The target was Target of rapamycin complex subunit lst8 from Platyhelminthes, possibly represented by only one of its domains.

Target sequence: MFAGGEDKSAKILDCRAGGSGSPYVTGTRQCGSSINSMALHPNQLEILFSTDKGEVYVWDLRNGRAAVLCSDAREGPIHSIGINVEGTSLAAANTAGSIIVWSLGGNSAFKHTEKHRSKVHSSYALKVEFSPDSTLLATCGADGKVNLLKTADFSVTNSLQASSNTGRHWAWDCAFSADSRFLLTASSDGVARLWDLETNEVRLEYKGHQRAITCLAFRDQSLAD

Starting minibinder sequence: GPITVRTRRDDDGNFVVIVRHDDLVIRVRIPASDDTTIKVIPRILPNGDLRVIEGPVSRPRPQ

Here is the predicted structure of the unmutated complex.
Amino acid sequence: MFAGGEDKSAKILDCRAGGSGSPYVTGTRQCGSSINSMALHPNQLEILFSTDKGEVYVWDLRNGRAAVLCSDAREGPIHSIGINVEGTSLAAANTAGSIIVWSLGGNSAFKHTEKHRSKVHSSYALKVEFSPDSTLLATCGADGKVNLLKTADFSVTNSLQASSNTGRHWAWDCAFSADSRFLLTASSDGVARLWDLETNEVRLEYKGHQRAITCLAFRDQSLAD
Amino acid sequence: GPITVRTRRDDDGNFVVIVRHDDLVIRVRIPASDDTTIKVIPRILPNGDLRVIEGPVSRPRPQ
């Protein structure tokens, strides 16, 4: 297998308003490890990424400076990272089924302090996402569950069985509605489920062969049938 | 205005992510032989320019 994996870089492409309309690369960051997840700090100036070596890096787009926020490989690869809308918290999900949460200060990920660590899945923790109102943290696991944690104390308030025929399917993605009242979950069973978070019940299921929810468009869905 | 993101296959079978804002378009082309997922983060800069931050990401796969 040689699927062209030799370019392990993050790139910034800009298209100038009112110009020729041709995009151009304005920045490139080579990474020494495989990147598992990327997030942009709300300050628009810092890209964070996680690696298969259990690292979280921050890259400053202004000056090209990079720093390692976390390098503890004991719990394995970090599969997903997320930052809340205020830029005050960073969360990570790892192979051990754990989440790690840092406080971010000074409108910068270069100022960080770990504030929470717990095991929330019995297998890989695959995704973390803060709700838009920053009151909840959703975690998706290879155990087929999606857990909802309060961001005030990181206690689990709900555990959603986001897959049919438990034990063989992964919950690999989730997305909150803009009002933080619904959660869309994607499972390896081929079903996306829309959860009403007030009642903890599935309101809709999306099955089959068409495109997934657009907020998940970065998941390489094919439009060629 | 809104940012739209669409995906297509081109004639060579490459996966193309099309990010559009008004008349501004950025296309991210992923070779057909590439099994790597590409993360795409679109933004509108204060000066009106369209910016896309993109990079390959790896995820574990179900059995």
């Amino acid at each position: 297998m040689f699927a062209g994996g030799e370019d392990k870089s993050a790139k910034i492409l800009d298209c100038r308003a009112g110009g020729s309309g041709s995009p151009y690369v304005t920045g490139t960051r080579q990474c020494g490890s495989s990147i598992n997840s990327m997030a942009l700090h709300p300050n628009q100036l810092e890209i964070l990424f996680s690696t298969d070596k259990g690292e979280v890096y921050v890259w400053d787009l202004r000056n090209g400076r990079a720093a390692v926020l976390c390098s503890d490989a004991r719990e394995g690869p970090i599969h997903s990272i997320g930052i809340n809308v205020e830029g005050t918290s960073l969360a990570a999900a790892n192979t051990a089924g754990s989440i790690i949460v840092w406080s971010l200060g000074g409108n910068s990920a270069f100022k960080h302090t770990e504030k929470h660590r717990s095991k929330v899945h019995s297998s890989y923790a695959l995704k973390v996402e803060f709700s838009p109102d920053s009151t909840l943290l959703a975690t998706c696991g290879a155990d087929g569950k999606v857990n909802l944690l309060k961001t005030a104390d990181f206690s689990v308030t709900n555990s959603l069985q986001a897959s049919s025929n438990t034990g063989r399917h992964w919950a690999w993605d989730c997305a909150f509605s803009a009002d933080s009242r619904f959660l869309l979950t994607a499972s390896s069973d081929g079903v996306a489920r829309l959860w009403d978070l007030e009642t903890n019940e599935v309101r809709l299921e999306y099955k089959g062969h068409q495109r997934a929810i657009t907020c998940l468009a970065f998941r390489d869905q094919s439009l060629a049938d | 205005g809104p940012i739209t993101v669409r995906t297509r296959r081109d004639d060579d079978g490459n996966f193309v992510v099309i990010v559009r804002h008004d008349d501004l378009v950025i296309r991210v082309r992923i070779p057909a032989s590439d099994d790597t997922t590409i993360k795409v983060i679109p933004r509108i800069l204060p000066n009106g320019d369209l910016r896309v931050i993109e990079g390959p990401v790896s995820r574990p796969r179900p059995q």

All structures and all effects of sequence changes described here were computational predictions, not experimental measurements.

The first candidate introduced I41A, L50F and R51Y into the binder's fourth and fifth strands. The starting design had no reliable placement on the target, so the original residues had no assignable contacts. Computed binding went down, and the starting sequence remained the working design. The candidate also lacked a reliable placement, leaving no contacts to explain the decline.

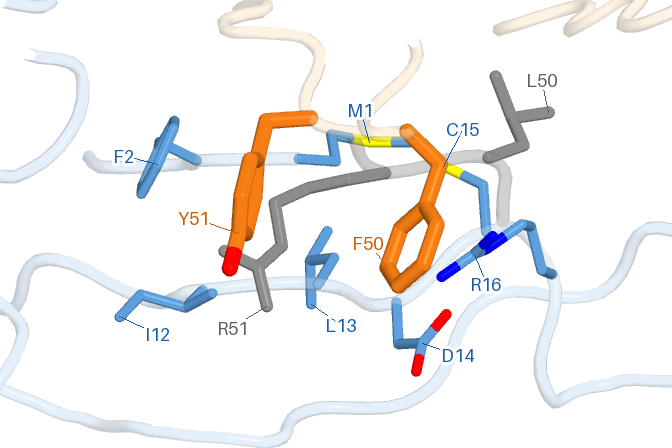
R51Y and L50F are shown near target residues Ile12 to Arg16, with old side chains in gray, new ones in orange and the target in blue. Throughout, dashed lines are the polar contacts of just the one model drawn; only those that persist from model to model count as bonds in the text.

D49N, E54L and S58H were then made along the fifth strand of the same unplaced design. The modelled interaction became much stronger, and this candidate became the working design. Binder Asn49 lay against the target's Cys15 and Arg16 and hydrogen-bonded to its Ala17 backbone. Binder Leu54 made a backbone hydrogen bond with target Lys11 and touched Leu13, while binder His58 bonded similarly to target Ile35 and touched Ser34. Removing two negative charges may have helped the strand settle beside the target's own, although no single replacement could be credited.

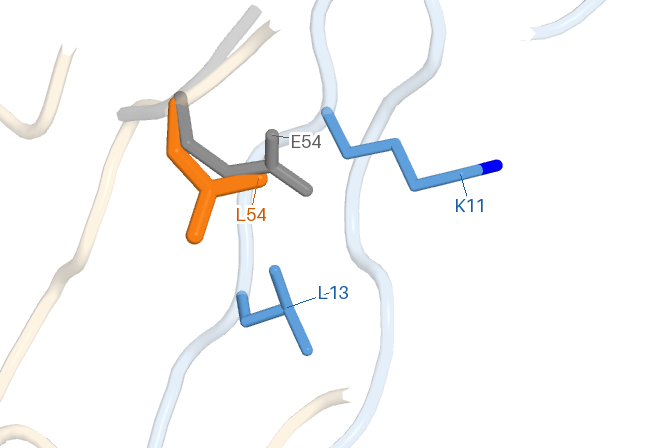
E54L is shown with the target's Lys11 and Leu13.

The next candidate combined T36V, P56V and the reversion H58S. Binder Thr36 had grazed target Asp7, Pro56 had rested on the target's Glu6 and Asp7, and His58 had met its Ser34 and Ile35. The computed effect was favorable, and all three replacements were carried forward. Val36 made no lasting contact, and Ser58 kept the backbone bond to target Ile35, which therefore did not require histidine. Val56 still touched target Asp7 and gained a backbone bond with Ser9. Valine supplies the amide hydrogen that proline lacks, so it plausibly extended the strand pairing.

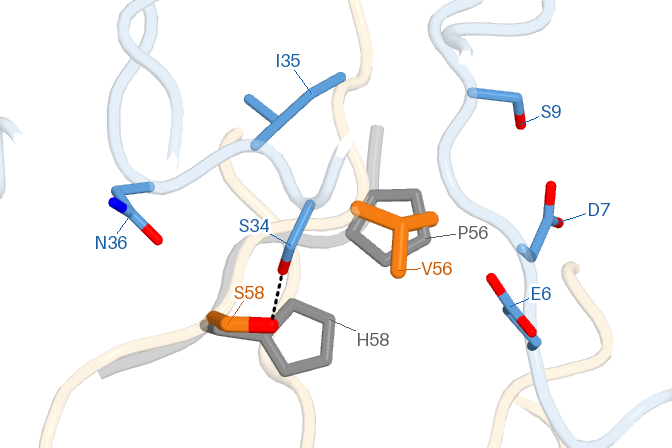
P56V and H58S are shown with the target's Glu6, Asp7, Ser9, Ser34 and Ile35.

I30T, N49V and L54P altered binder residues that had contacted, respectively, the target's Lys11, its Cys15 to Ala17 segment, and its Lys11 and Leu13. This candidate was expected to be a much weaker binder and was set aside. No dependable complex emerged. Proline at position 54 cannot donate a backbone hydrogen bond and probably interrupted the pairing, though the other replacements may have contributed.

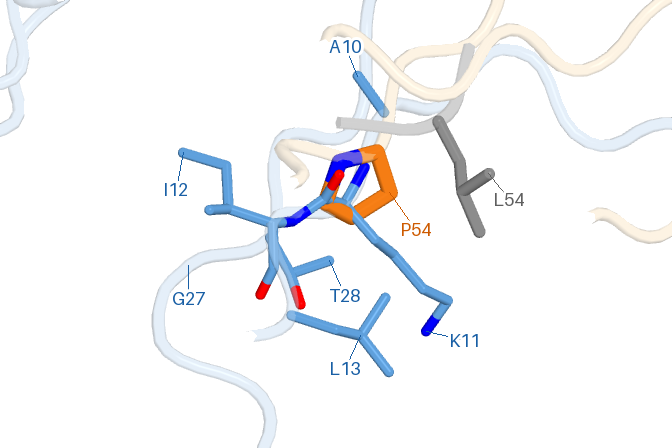
L54P is overlaid on the earlier design's pose, near target residues Ala10 to Leu13.

In the binder's C-terminal loop, R59I, P60L and P62W were tried together. Arg59 had touched target Trp172 and bonded to its backbone, Pro60 had nestled among the target's His79, Tyr124, Leu126 and Trp170, and Pro62 had lain against both tryptophans. Computed binding fell sharply, and the candidate could not be placed with confidence. Compact, rigid prolines stack well on aromatic rings and may have fitted this patch better than bulkier side chains.

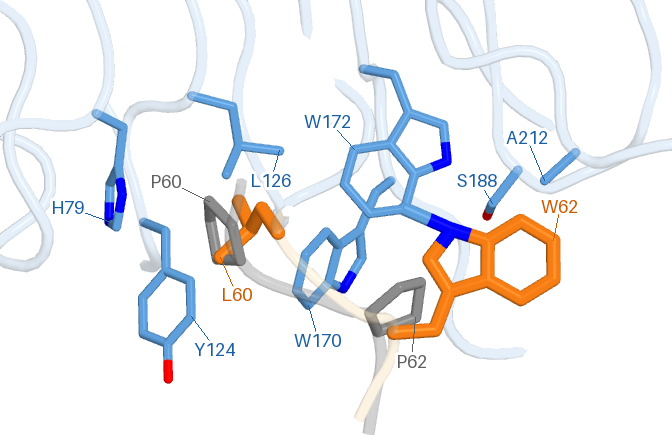
P60L and P62W are shown with the target's His79, Tyr124, Leu126, Trp170 and Trp172.

Another candidate paired L24R with R61P. Leu24, in the binder's third strand, had touched target Cys15 and Ala17, whereas Arg61 had only brushed the target's Trp170 and Trp172. The modelled interaction was essentially unchanged, and the working design was retained. Arg24 hydrogen-bonded to the backbone of target Cys15 and Arg16, Pro61 stayed peripheral, and binder Ile26 lost contact with target Asp14. Gains and losses may have cancelled.

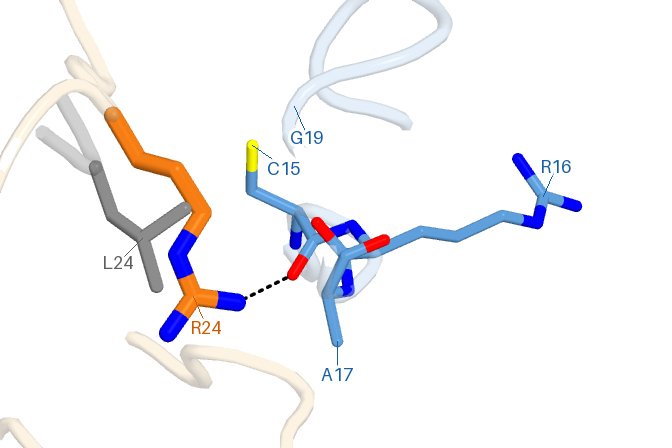
L24R is shown with the target's Cys15, Arg16, Ala17 and Gly19.

A32T and R51V followed. Binder Ala32 had scarcely reached target Gly4, while Arg51 had lain against the target's Ile12 and Asp14, forming a salt bridge with the latter. The pair was computed to be highly unfavorable, and no reliable complex remained. Loss of the salt bridge was the likelier cause, since valine offers neither the charge nor the reach.

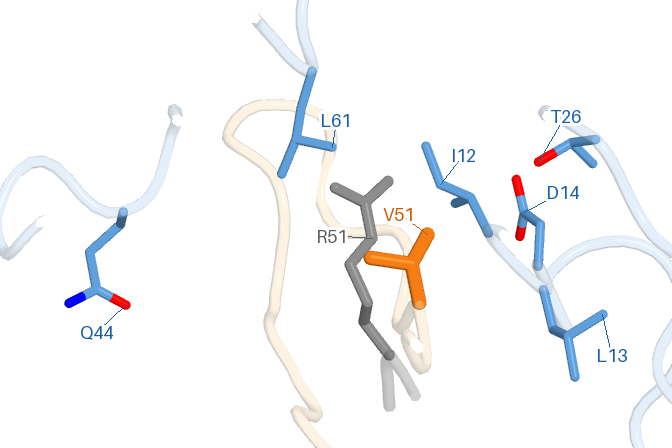
R51V is shown with the target's Ile12, Leu13 and Asp14.

I26L was next combined with R59F. Binder Ile26 had covered the target's Leu13, Asp14, Cys15 and Pro23, and Arg59 had engaged its Trp172. The modelled interaction weakened greatly. Leu26 kept only target Leu13 and Pro23, Phe59 found no steady partner, and binder Val56 lost its backbone bond to target Ser9. Isoleucine's β-branched shape, which favors strands, may have mattered, as may the lost arginine hydrogen bond.

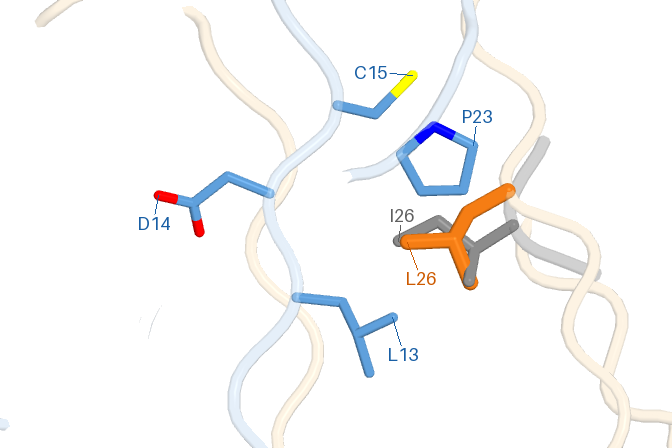
I26L is shown with the target's Leu13, Asp14, Cys15 and Pro23.

A further candidate carried R43D, N49D and R61P. Binder Arg43 had touched target Leu40 and Gln44, Asn49 had met the target's Cys15 to Ala17, and Arg61 had skimmed its two tryptophans. Computed binding declined. Both aspartates preserved their predecessors' contacts, and Asp43 added a hydrogen bond to target Gln44, but binder Pro60 lost the target's His79 and Trp170, and binder Ile53 lost its Met38. The loosened packing or the more negative charge could have outweighed the new bonding.

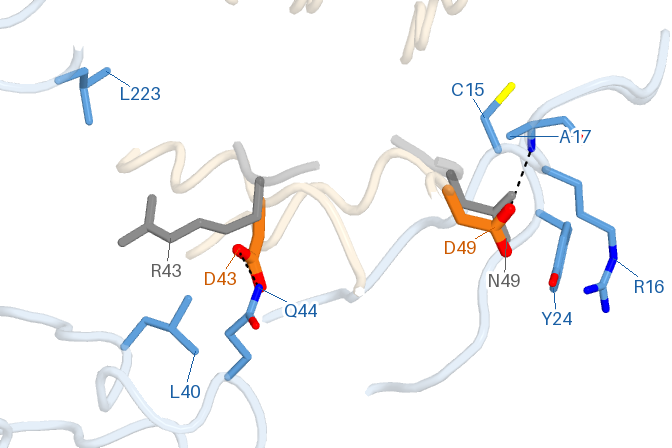
N49D and R43D are shown with the target's Cys15 to Ala17, Leu40 and Gln44.

S33T and V40K affected binder residues with little part in the interface: Ser33 had just reached target Gly4, and Val40 had made no persistent contact. A far weaker binder was predicted, with no trustworthy placement. The contacts did not explain this, though lysine at position 40 might have disturbed the binder's own fold.

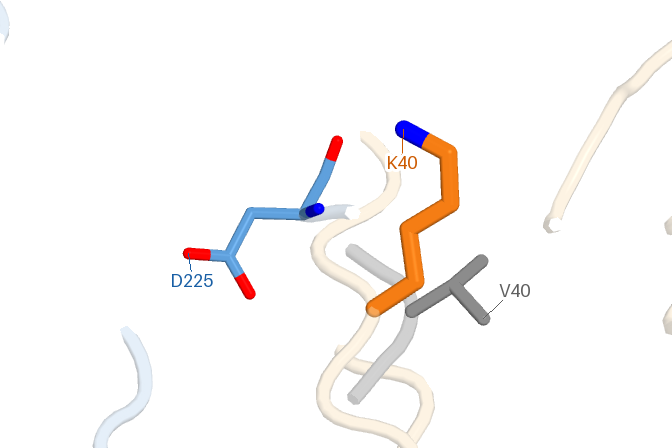
V40K is overlaid on the earlier design's pose, with the target's Asp225.

L24K, L45I and N47H were then tested. Binder Leu24 had rested on target Cys15 and Ala17, Leu45 had grazed the target's Asp14 and Gln44, and Asn47 had grazed its Ala17. Computed binding dropped steeply. Positions 45 and 47 stayed marginal, while Lys24 touched only target Ala17 and made none of the backbone bonds seen with arginine. Binder Asn49 also lost target Cys15, suggesting a poorer hold on this segment.

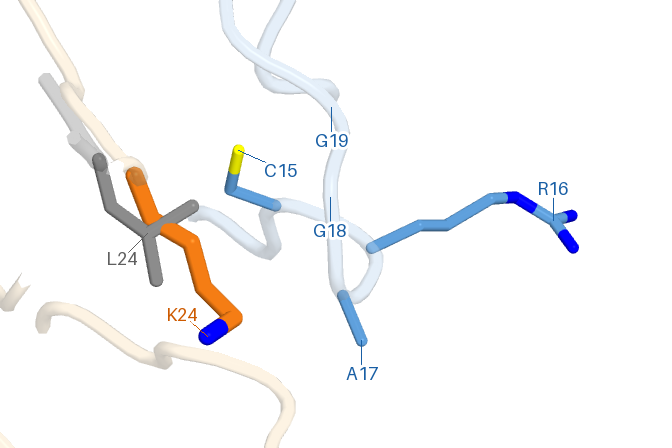
L24K is shown with target residues Cys15 to Gly19.

Three valines were introduced through I3V, I53V and Q63V. Binder Ile3 had barely met target Ala224 and Gln63 had lacked a steady partner, whereas Ile53 had sat among the target's Ile12, Met38, Leu40 and Ile47. The computed effect was strongly unfavorable. The terminal positions remained peripheral, and Val53 reached only target Ile47. Although just one carbon shorter, valine probably left this hydrophobic pocket underfilled.

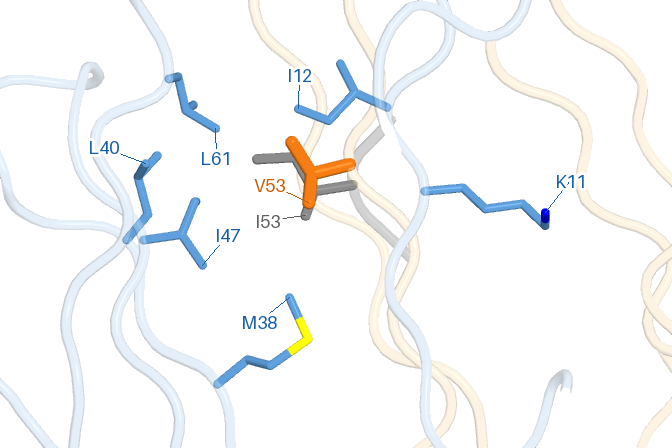
I53V is shown with the target's Ile12, Met38, Leu40 and Ile47.

I26V, L50F and R51I made up another candidate. Binder Ile26 had spanned the target's Leu13 to Cys15 and Pro23, Leu50 had bonded backbone to backbone with its Cys15, and Arg51 had formed the salt bridge to its Asp14. The modelled interaction was much weaker. Phe50 kept the backbone bond and added packing on target Cys15 and Arg16, but Val26 lost the target's Leu13 and Asp14, and Ile51 only brushed them. The extra packing apparently could not offset a smaller side chain and a missing charge pair.

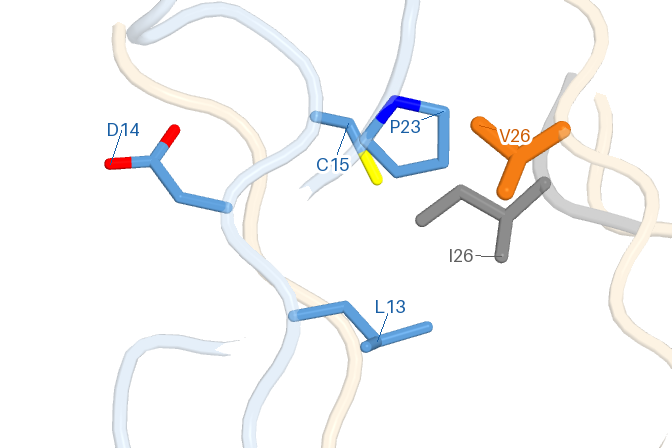
I26V is shown with the target's Leu13, Asp14, Cys15 and Pro23.

L24R was tried again, now with P31H. Binder Leu24 had contacted target Cys15 and Ala17, and Pro31 had lightly touched the target's Gly4 and Asp7. Computed binding went up, and this candidate became the working design. Arg24 again bonded to the backbone of target Cys15 and Arg16, and it also touched Gly19. His31 used its backbone to hydrogen-bond with target Glu6. Because L24R had brought no net gain alongside R61P, either freeing the backbone amide at position 31 helped, or Pro61 had masked a benefit from arginine.

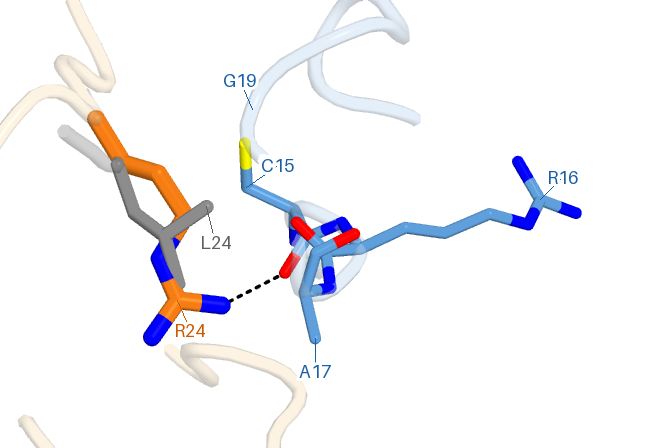
L24R is shown beside target residues Cys15, Arg16, Ala17 and Gly19.

L54W, G55F and V57I enlarged three residues of the binder's fifth strand. Leu54 had paired with target Lys11, Gly55 had lain close to the target's Ser9, Ala10 and Met38, and Val57 had touched its Ile35. This version was expected to bind far more weakly, and it had no reliable placement. Crowding was a plausible cause, particularly where phenylalanine replaced a glycine lying near the target surface.

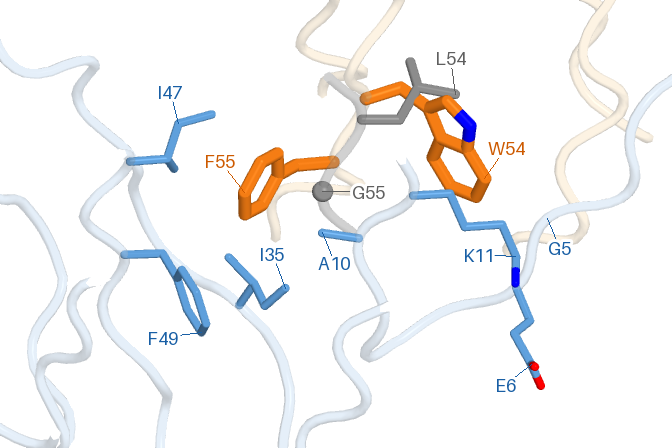
L54W and G55F are shown with the target's Ala10, Lys11, Ile35 and Ile47.

The replacements V25I, L45H and V57R came next. Binder Val25 had grazed target Pro23, Leu45 had grazed the target's Asp14 and Gln44, and Val57 had rested on its Ile35. Computed binding decreased markedly, and the complex became uncertain. A long, charged arginine probably suited the nonpolar contact at position 57 poorly, although its effect was not isolated.

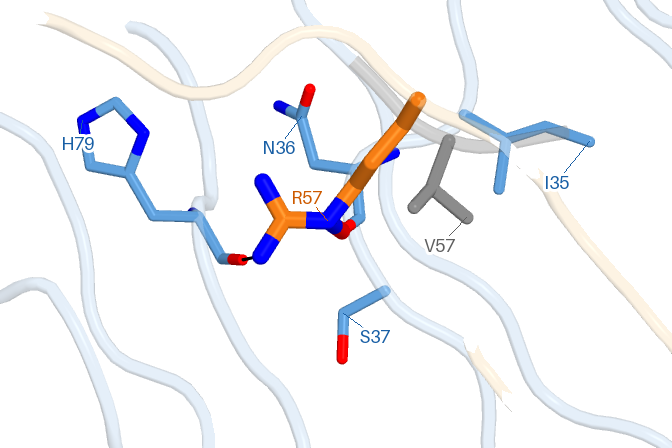
V57R is shown with the target's Ile35, Asn36, Ser37 and His79.

I30F was combined with R61P. In the working design, binder Ile30 had touched target Glu6, and Arg61 had just reached target Tyr124. The modelled interaction became considerably weaker. Phe30 still met target Glu6 and binder Gln63 gained a hydrogen bond to target Ser188, but binder Pro62 lost target Trp170. These shifts hardly explained so large a decline, and since R61P had appeared in a neutral candidate, phenylalanine may have strained the binder itself.

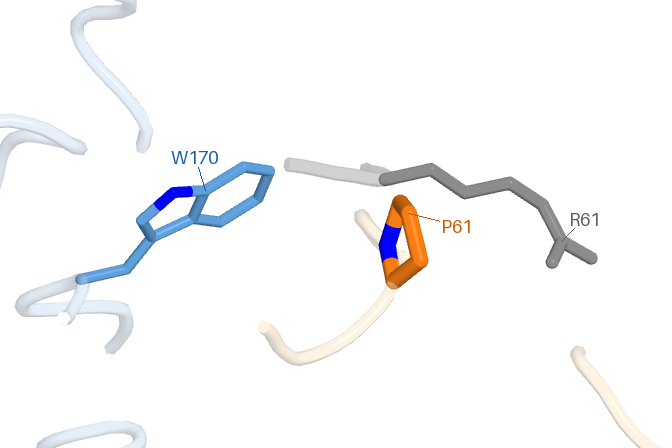
R61P is shown with the target's Trp170.

I26K, R51L and L54H were also examined. Binder Ile26 had lain on the target's Leu13, Cys15 and Pro23, Arg51 had contacted its Ile12 and Asp14, and Leu54 had paired with its Lys11. The combination was computed to be very unfavorable, and no dependable complex was obtained. Placing a charge on a nonpolar patch while removing the salt bridge probably undermined neighboring parts of the interface.

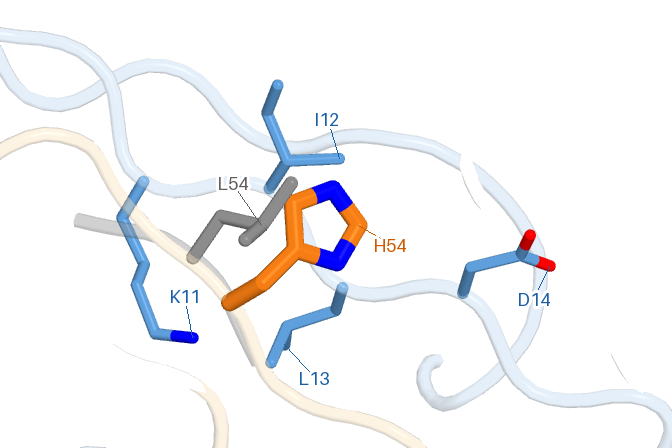
L54H is shown with target residues Lys11 to Asp14.

The best design overall carried L24R, P31H, T36V, D49N, E54L and P56V. It had a confidently modelled interface and was expected to be a much stronger binder than the starting design.

Final sequence: GPITVRTRRDDDGNFVVIVRHDDRVIRVRIHASDDVTIKVIPRILPNGNLRVILGVVSRPRPQ

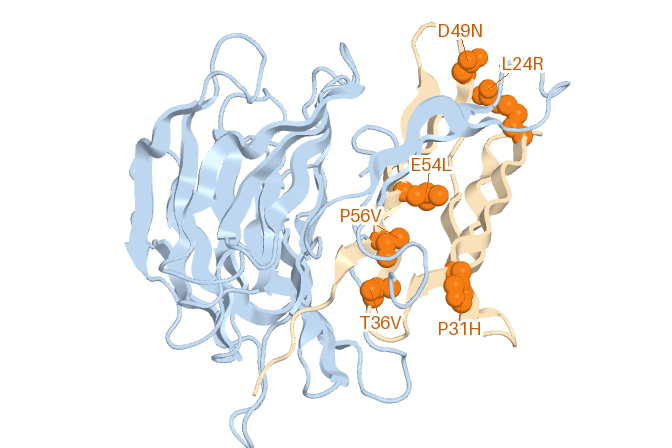
The final complex is shown with the target in pale blue, the binder in pale orange and side chains differing from the start as orange spheres.

Taken together, the predictions favored a binder that paired a strand with the target's own. Binder positions 50, 52, 54, 56 and 58 made backbone bonds to the target's Cys15, Leu13, Lys11, Ser9 and Ile35, respectively, and position 31 bonded to its Glu6. Residues other than proline were preferred at 31, 54 and 56. The favored binder side chains were Arg51 opposite target Asp14, Ile53 filling the pocket of target Ile12, Met38, Leu40 and Ile47, and Ile26 over target Leu13, Cys15 and Pro23. Binder Arg24 and Asn49 supplied hydrogen bonds to the target's Cys15 to Ala17 backbone, while Val57 rested on its Ile35, Pro60 on its His79 and Leu126, and Pro62 on its Trp170.

The predictions disfavored losing the charge at binder position 51, shortening or reshaping the isoleucines at 26 and 53, adding bulk at 54, 55 and 57, and placing large hydrophobic residues at 59, 60 and 62. Because replacements were always made in groups, each of these preferences remained an inference.